A binder at this site had to solve two chemical problems at once: covering small nonpolar patches of proline, leucine and valine, and supplying polar partners to the charged side chains among them. The target was an iron-sulfur cluster assembly accessory protein from Oscillatoria sp. FACHB-1407, and the binder was an antibody Fv. Every structure and binding outcome described here was computed, not measured.

Target sequence: MIHLSHAAIHELNRLKSRHPNANSVRLAVKPGGCADLHYSLEFGESTTALEHAYQYEGIQLIVDPESLVHLKGITIDYSEDLMGGGFRFHNPNAAHSCDCGNSFVAAHATAEQ

Starting design: VH: QVQLLESGAVLARPGTSVKISCKASGFNIAIYIMHWVKQRPGQGLEWIGGNLVLLELVMYDPKFQGRVTITADTSTSTVFMELSSLRSEDTAVYYCARQKFYGFDYWGQGTLVTVSS VL: DIQMTQSPSSLSASVGDRVTITCKASQDVVYRLSWYQQKPEKAPKSLIYYAGRLQDGVPSRFSGSGSGTDYTLTISSLQPEDFATYYCLQTWDTPFTFGGGTKVEIK

Computed backbone of the complex, before any changes:
Amino acid sequence: MIHLSHAAIHELNRLKSRHPNANSVRLAVKPGGCADLHYSLEFGESTTALEHAYQYEGIQLIVDPESLVHLKGITIDYSEDLMGGGFRFHNPNAAHSCDCGNSFVAAHATAEQ
Amino acid sequence: QVQLLESGAVLARPGTSVKISCKASGFNIAIYIMHWVKQRPGQGLEWIGGNLVLLELVMYDPKFQGRVTITADTSTSTVFMELSSLRSEDTAVYYCARQKFYGFDYWGQGTLVTVSS
Amino acid sequence: DIQMTQSPSSLSASVGDRVTITCKASQDVVYRLSWYQQKPEKAPKSLIYYAGRLQDGVPSRFSGSGSGTDYTLTISSLQPEDFATYYCLQTWDTPFTFGGGTKVEIK
Repeated sequence: MIHLSHAAIHELNRLKSRHPNANSVRLAVKPGGCADLHYSLEFGESTTALEHAYQYEGIQLIVDPESLVHLKGITIDYSEDLMGGGFRFHNPNAAHSCDCGNSFVAAHATAEQ
Repeated sequence: QVQLLESGAVLARPGTSVKISCKASGFNIAIYIMHWVKQRPGQGLEWIGGNLVLLELVMYDPKFQGRVTITADTSTSTVFMELSSLRSEDTAVYYCARQKFYGFDYWGQGTLVTVSS
Repeated sequence: DIQMTQSPSSLSASVGDRVTITCKASQDVVYRLSWYQQKPEKAPKSLIYYAGRLQDGVPSRFSGSGSGTDYTLTISSLQPEDFATYYCLQTWDTPFTFGGGTKVEIK
């Protein structure tokens, strides 16, 4: 289960308006960043057969299986603070997160066990 | 360290079934997509399918669907591939492989399956 | 199905040459493109993942690049041990598909 806060849904809908041909938002975990892995949100027109789809008000979120291993149970929020607005990731699958908030070290066996 | 050790070579007759194994060490097979890849003698690589235990996901290339079954036993850290109704064109080396960051980073040594009349 | 067209199918080059191998996908594979080296009688070995990231333990003379439908493996200075067949693989959508392979022969 992936949980989006109301604020996150609102911000995603705002960003979607800049991508009129987009049908979905792809949430992925990619290698790199200031830690091992980082989150990516991308608007797109197509999905693949193996992706999981999640429906929110005005937003179809799609996630590939490899990414979903790291994203299951995540809460995604959006907030504006003194340093500007940003998505916030509360990930139970992270052993720790980088100070930037967009990168993390996985708690699963992606660490060499 | 990560290692994938496949079962030994098999000689089989047409119309029978074979089940080969891939024993993993150094990682938890339940959280990686584990794949099977076919290579006929002198030919290229062909994806058969994959399994991700955590998500109860099994995928097959349609060319093999109906004849192939991919399973896993997490208690023994082993992935299996069973191929039924064997034909001469099933003579090949079969590799297991682990997917990480959308690539196959570790491969088994391969299992030769020979189908002869 | 996504078709992967790999070229050339074979090539001969001298030690020290720069070698370039290409894969063209029938549709955008969004960097889910990886490269493998296979020597005779051996399992494939991972070289490049996610289009351009070098696998641990792989010499830096190997590099990958590209985006969309067009991806390239480059060997900057060919060595005698680089005699092998090279394959690309897309893992964007099932069925996952390999390129047809490029056999590199060293003169």

Numbering is sequential along each chain. Binder residues are marked VH or VL, and unmarked residues belong to the target. Each mutant was made from, and compared with, the running best.

## Mutant 1

VH K100R replaced a CDR-H3 lysine that formed a salt bridge with Glu112. Predicted affinity was essentially unchanged, and the mutation was not kept. The arginine only grazed Glu66, and VL Asp93 lost its hydrogen bond to the Ala49 backbone, suggesting that neither polar link was essential.

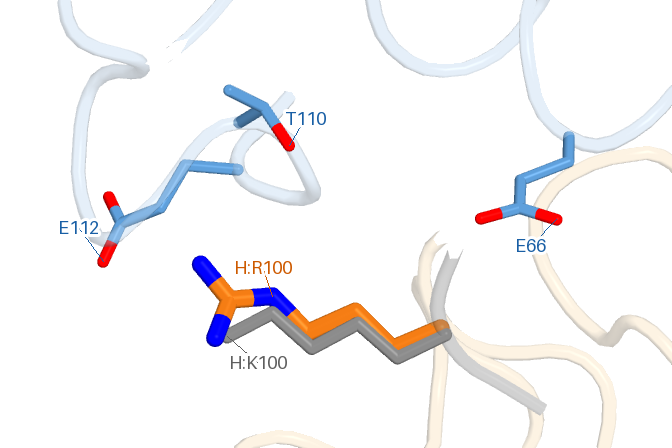
VH K100R beside Glu66, Thr110 and Glu112, with the old side chain gray, the new one orange and target residues blue. Only one of the repeated predictions is pictured each time, with dashes for its possible hydrogen bonds; the description keeps to bonds found in a majority of the models.

## Mutant 2

VH L54M changed a CDR-H2 leucine resting on Val69, while VH K100R again replaced the partner of Glu112. The pair was predicted to be harmless but brought no gain and was dropped. Arginine behaved as before, and methionine still covered Val69, apparently an adequate nonpolar substitute.

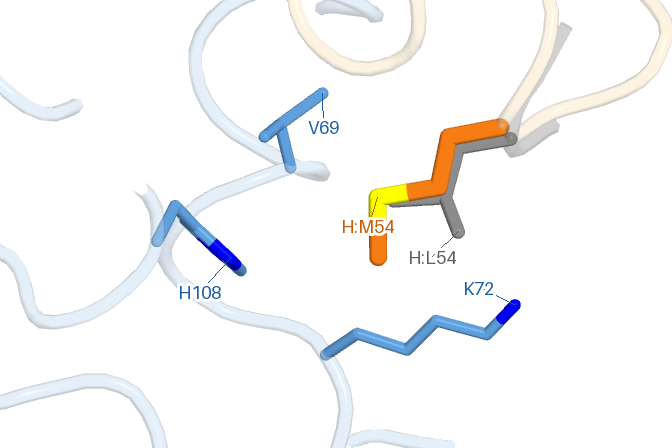
VH L54M with Val69, Lys72 and His108.

## Mutant 3

VH N28Q altered a CDR-H1 residue that brushed Ala109 and Gln113, and VL R53I a CDR-L2 residue lying against Pro31. The modelled interaction stayed about as strong, so the starting design remained the running best. Glutamine made no stable contact, while isoleucine still met Pro31, whose nonpolar ring presumably needed no charged partner.

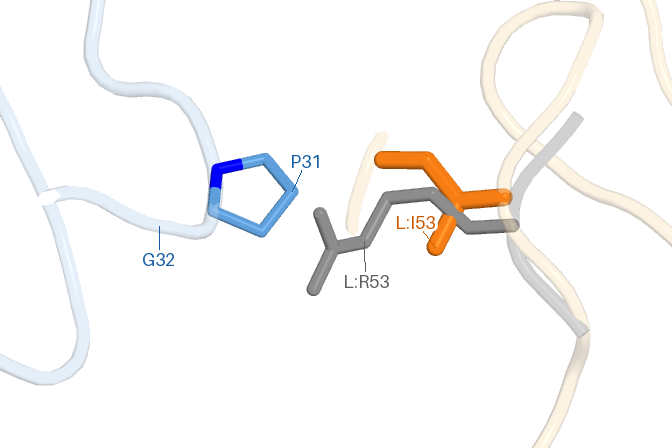
VL R53I with Pro31 and Gly32.

## Mutant 4

VH G26S added a side chain at a CDR-H1 position without lasting target contact. Predicted affinity hardly moved, and glycine was retained. Serine just reached Glu112, probably too peripherally to matter.

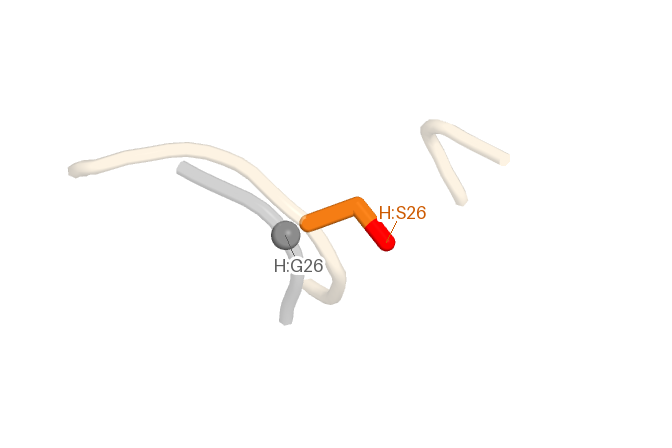
VH G26S, with no target residue near enough to draw.

## Mutant 5

VH F101H replaced a CDR-H3 phenylalanine that packed against Pro31 and Leu37 and hydrogen-bonded through its backbone to Glu66. The modelled interaction got stronger, making this the running best. Histidine kept the Pro31 and Glu66 contacts but lost Leu37. A smaller, more polar ring may have suited the charged surroundings, although the contacts alone did not explain the gain.

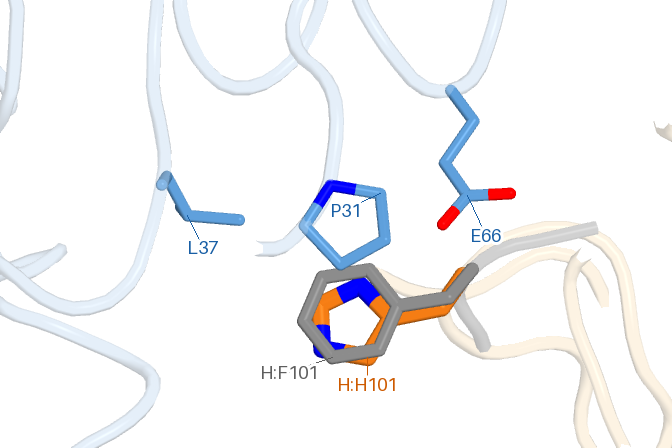
VH F101H with Pro31, Leu37 and Glu66.

## Mutant 6

VH I31T, VH Y102V and VL R32I came together. VH Ile31 had rested on His108, and VL Arg32 by now only skimmed Ala28 and Asp64. VH Tyr102, in CDR-H3, had packed against Asp64 and Glu66 and hydrogen-bonded to Asp64, Ser67, the Val29 backbone and, through its own backbone, Glu66.

Predicted affinity was far lower, and the mutant was discarded. It could not be placed reliably on the target, so its contacts were unknown. Valine lacks the reach and hydroxyl of tyrosine, a plausible cause that could not be separated from the other mutations.

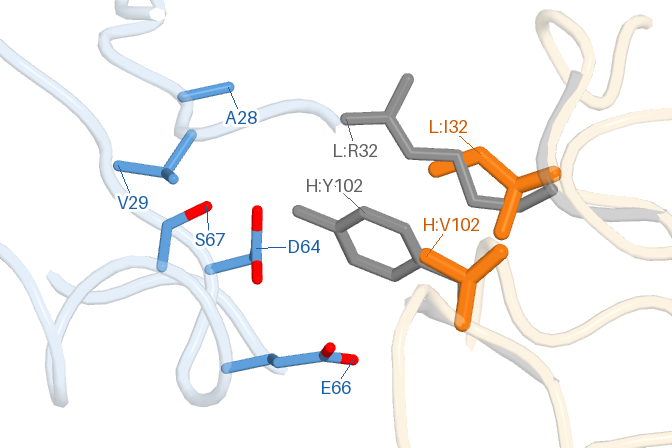
VH Y102V and VL R32I laid onto the earlier design's pose, with Ala28, Val29, Asp64, Glu66 and Ser67.

## Mutant 7

VH L54R, VH K100R and VL R53T replaced, respectively, the leucine on Val69, the lysine paired with Glu112, and an arginine that both touched Pro31 and hydrogen-bonded to its backbone. The mutant was expected to be a weaker binder and was set aside.

VH Arg54 kept Val69 and added hydrogen bonds to Asn93 and His108, while VH Arg100 merely grazed Glu66. However, VL Thr53, VL Tyr49 and VL Tyr50 no longer covered Pro31, and VH Tyr102 lost its bond to Val29. Loosening around Pro31 probably outweighed the new bonds.

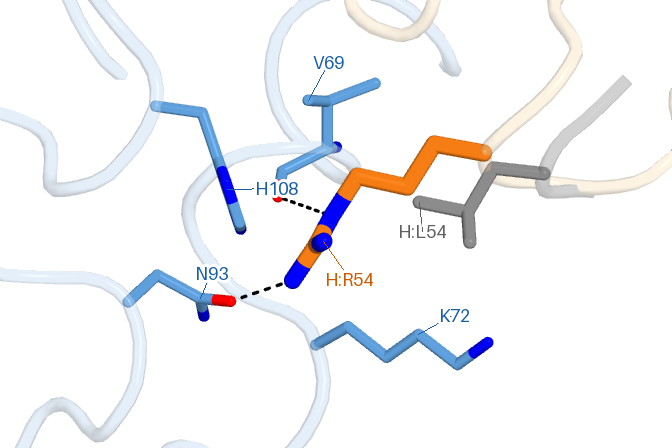
VH L54R with Val69, Lys72, Asn93 and His108.

## Mutant 8

VL Y49L and VL Y50R replaced a framework tyrosine on Pro31 and a CDR-L2 tyrosine on Lys30 and Pro31. The modelled interaction got weaker, so both tyrosines stayed. Leucine made no stable contact, arginine kept only Pro31, and hydrogen bonds to the backbones of Val29, Pro31 and Ala49 disappeared, although VL Arg32 regained a salt bridge with Asp64. Aromatic rings may have fitted this patch better, particularly compared with a positive charge near Lys30.

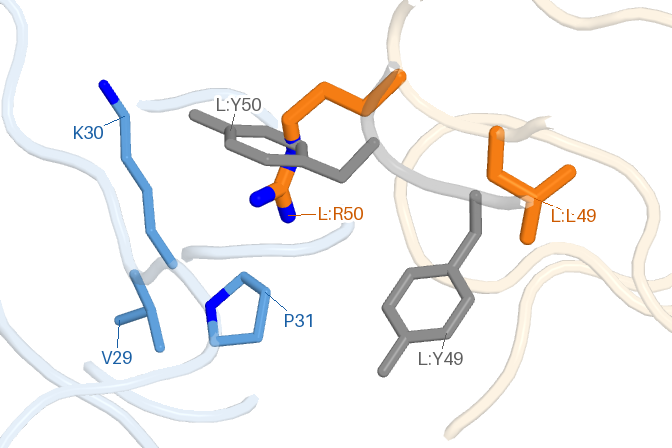
VL Y50R and VL Y49L with Val29, Lys30 and Pro31.

## Mutant 9

VH I31L reshaped the CDR-H1 residue on His108, and VL V30R replaced a CDR-L1 valine with no persistent contact. Together they were predicted to be helpful, and both were carried forward. Leucine spanned Val69 and His108, and arginine hydrogen-bonded to Ser46 despite approaching the like charge of Arg26. Either added contact could have accounted for the gain.

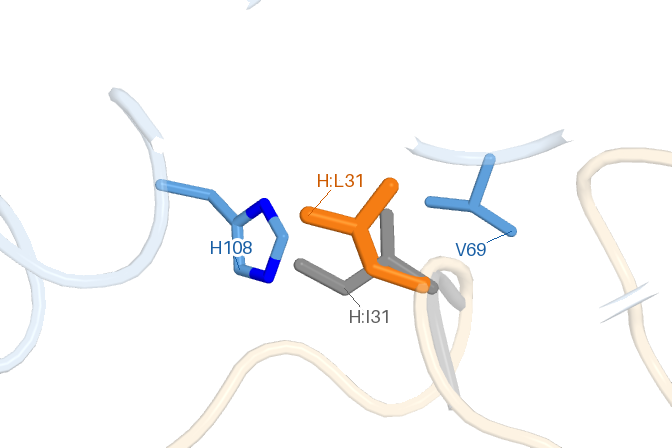
VH I31L with Val69 and His108.

## Mutant 10

VH F27R changed a CDR-H1 ring lying against Glu112, and VH Y102K the tyrosine bonded to Val29, Asp64, Glu66 and Ser67. This mutant was expected to be a much weaker binder and was rejected. Arginine did not engage the target. Lysine formed a salt bridge with Asp64 and kept the backbone bond to Glu66, but lost Val29 and Ser67, while packing elsewhere against His108, Lys30 and Leu50 diminished. Complementary charge apparently could not replace the two fitted rings.

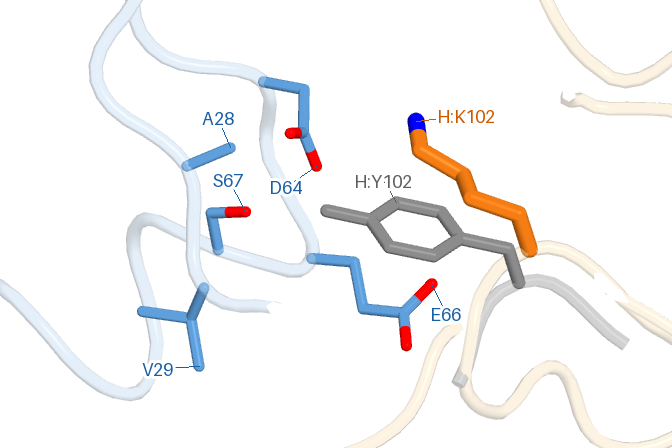
VH Y102K with Ala28, Val29, Asp64, Glu66 and Ser67.

## Mutant 11

VH F27A and VH Y32E replaced two CDR-H1 aromatics touching Glu112; the tyrosine also hydrogen-bonded to it and lay against His108. Predicted affinity was much lower, and neither mutation was kept. Neither new residue held the target, although VH Ile33 gained contact with Glu66. Lost packing, perhaps with repulsion between the new glutamate and Glu112, was the likely cause.

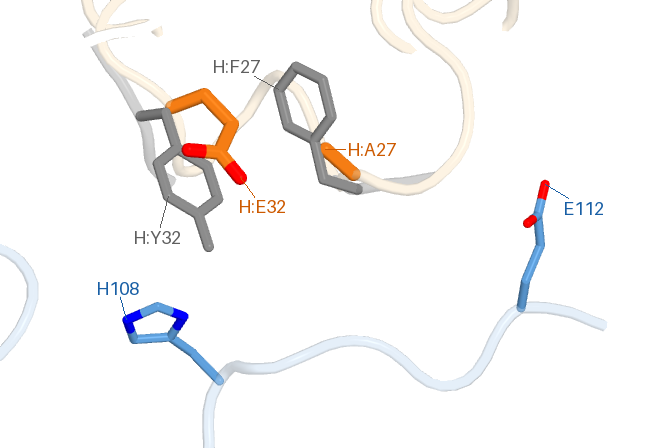
VH Y32E and VH F27A with His108 and Glu112.

## Mutant 12

VH Y102W replaced the tyrosine linking Val29, Asp64, Glu66 and Ser67. It came with VL A51E, at a CDR-L2 position without stable contact, and VL T94I, at a CDR-L3 position on Leu50. Predicted affinity was higher, and all three entered the running best.

Tryptophan packed against Lys30 and Asp64 and kept the hydrogen bonds to Asp64 and Glu66, giving up Val29 and Ser67. VL Ile94 lay against Ala49, and VL Glu51 stayed unengaged. VL Tyr50 gained a hydrogen bond to Lys30 as VL Tyr49 left Pro31. A broad ring that could still donate a hydrogen bond plausibly helped, but its contribution was not isolated.

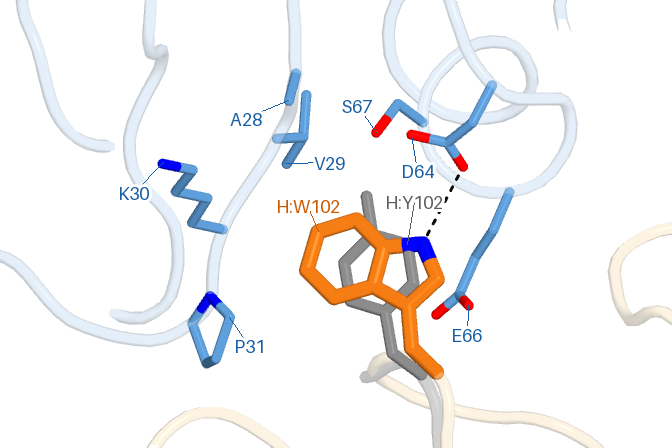
VH Y102W with Ala28, Val29, Lys30, Pro31, Asp64, Glu66 and Ser67.

## Mutant 13

VH L31H, VL R32E and VL Y49V replaced the leucine on Val69 and His108, an arginine brushing Ala28, and a tyrosine now out of contact. The modelled interaction got far weaker, leaving the running best unchanged. Histidine retained only His108, neither new VL residue engaged the target, and VL Arg53 lost its bond to the Pro31 backbone. Reduced cover of Val69 and a new negative charge near Asp64 may have contributed, but the modest contact changes did not fully explain so large a drop.

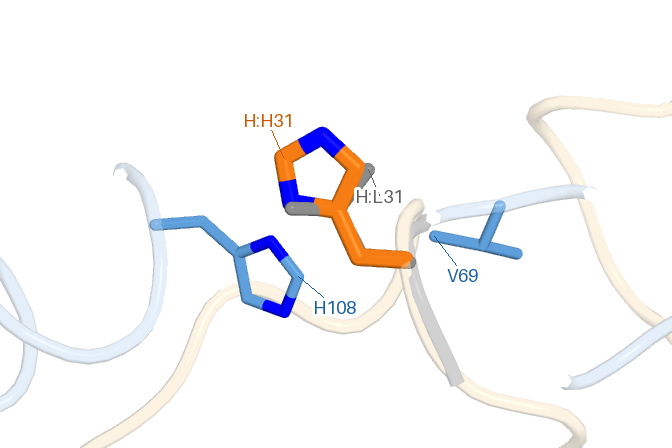
VH L31H with Val69 and His108.

## Mutant 14

VH L57S changed a CDR-H2 leucine on Pro65, and VH K100P a lysine that now only grazed Glu66. The combination was predicted to be severely harmful and was abandoned. No dependable model of the complex emerged. Proline may have distorted CDR-H3, or serine may have left Pro65 uncovered.

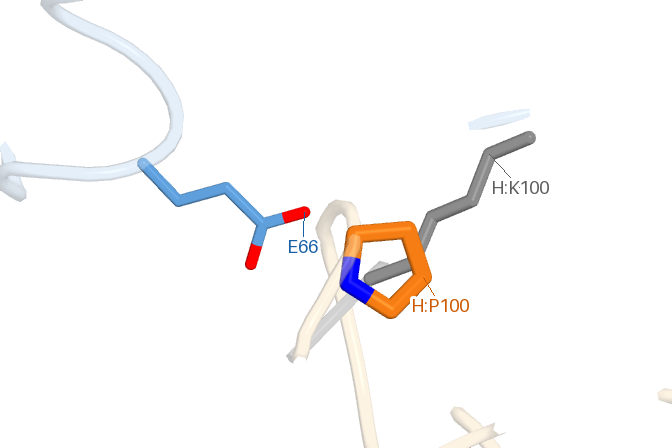
VH K100P laid onto the earlier design's pose, with Glu66.

## Mutant 15

VH R98K altered a CDR-H3 arginine marginally touching Glu112, VL Y49W the unengaged framework tyrosine, and VL I94V the isoleucine on Ala49. Predicted affinity was lower, and the mutations were not adopted. Tryptophan reached Pro31, but lysine made no stable contact and valine only skimmed Ala49 and Leu50. Looser CDR-L3 packing may have cost more than the larger ring supplied.

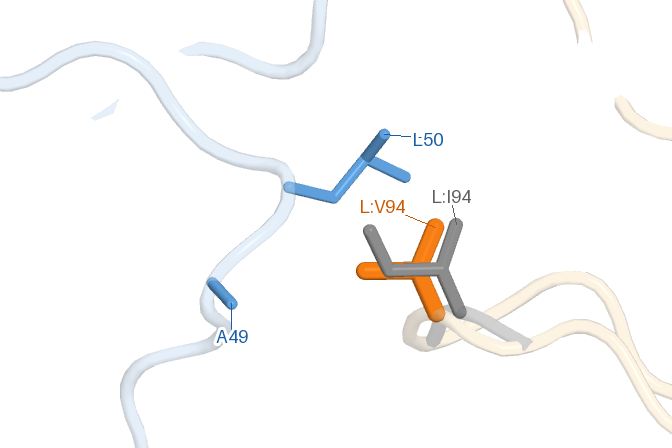
VL I94V with Ala49 and Leu50.

## The final design and the target's preferences

Mutant 12 was the best overall and was expected to be a far stronger binder than the starting design. It carried VH I31L, F101H and Y102W, with VL V30R, A51E and T94I.

Final design: VH: QVQLLESGAVLARPGTSVKISCKASGFNIALYIMHWVKQRPGQGLEWIGGNLVLLELVMYDPKFQGRVTITADTSTSTVFMELSSLRSEDTAVYYCARQKHWGFDYWGQGTLVTVSS VL: DIQMTQSPSSLSASVGDRVTITCKASQDVRYRLSWYQQKPEKAPKSLIYYEGRLQDGVPSRFSGSGSGTDYTLTISSLQPEDFATYYCLQTWDIPFTFGGGTKVEIK

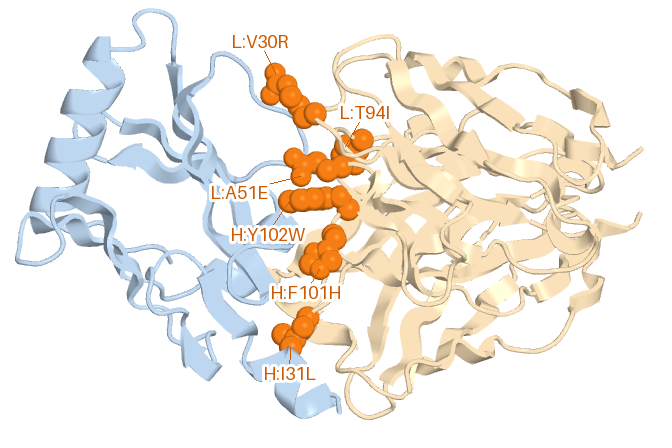
The final complex, with the target pale blue, the binder pale orange and side chains that differ from the start as orange spheres.

At the center of the site, the predictions favored an aromatic hydrogen-bond donor at VH 102 against Asp64, and histidine over phenylalanine at VH 101 beside Pro31. The backbones of both residues, together with VH Gln99, held Glu66.

Around this center, the favored models covered Pro65, Leu68 and Val69 with leucines at VH 31, 52, 54, 55 and 57, with methionine tolerated at VH 54. The rings of VH Phe27 and VH Tyr32 met Glu112, the latter also His108. VL Tyr50 and VL Arg53 engaged the Lys30–Pro31 patch, VL Arg30 reached Ser46, and VL Trp92, VL Asp93, VL Ile94 and VL Phe96 lined Thr48 through Leu50, mostly with bulky nonpolar groups.

The predictions disfavored small or charged replacements for the aromatics at VH 27, 32 and 102 and VL 50, even when a salt bridge resulted. They also argued against polar residues at VH 31 or 57, proline at VH 100 and glutamate at VL 32. Each of these warnings came from combined mutations, so none established the cost of a single substitution.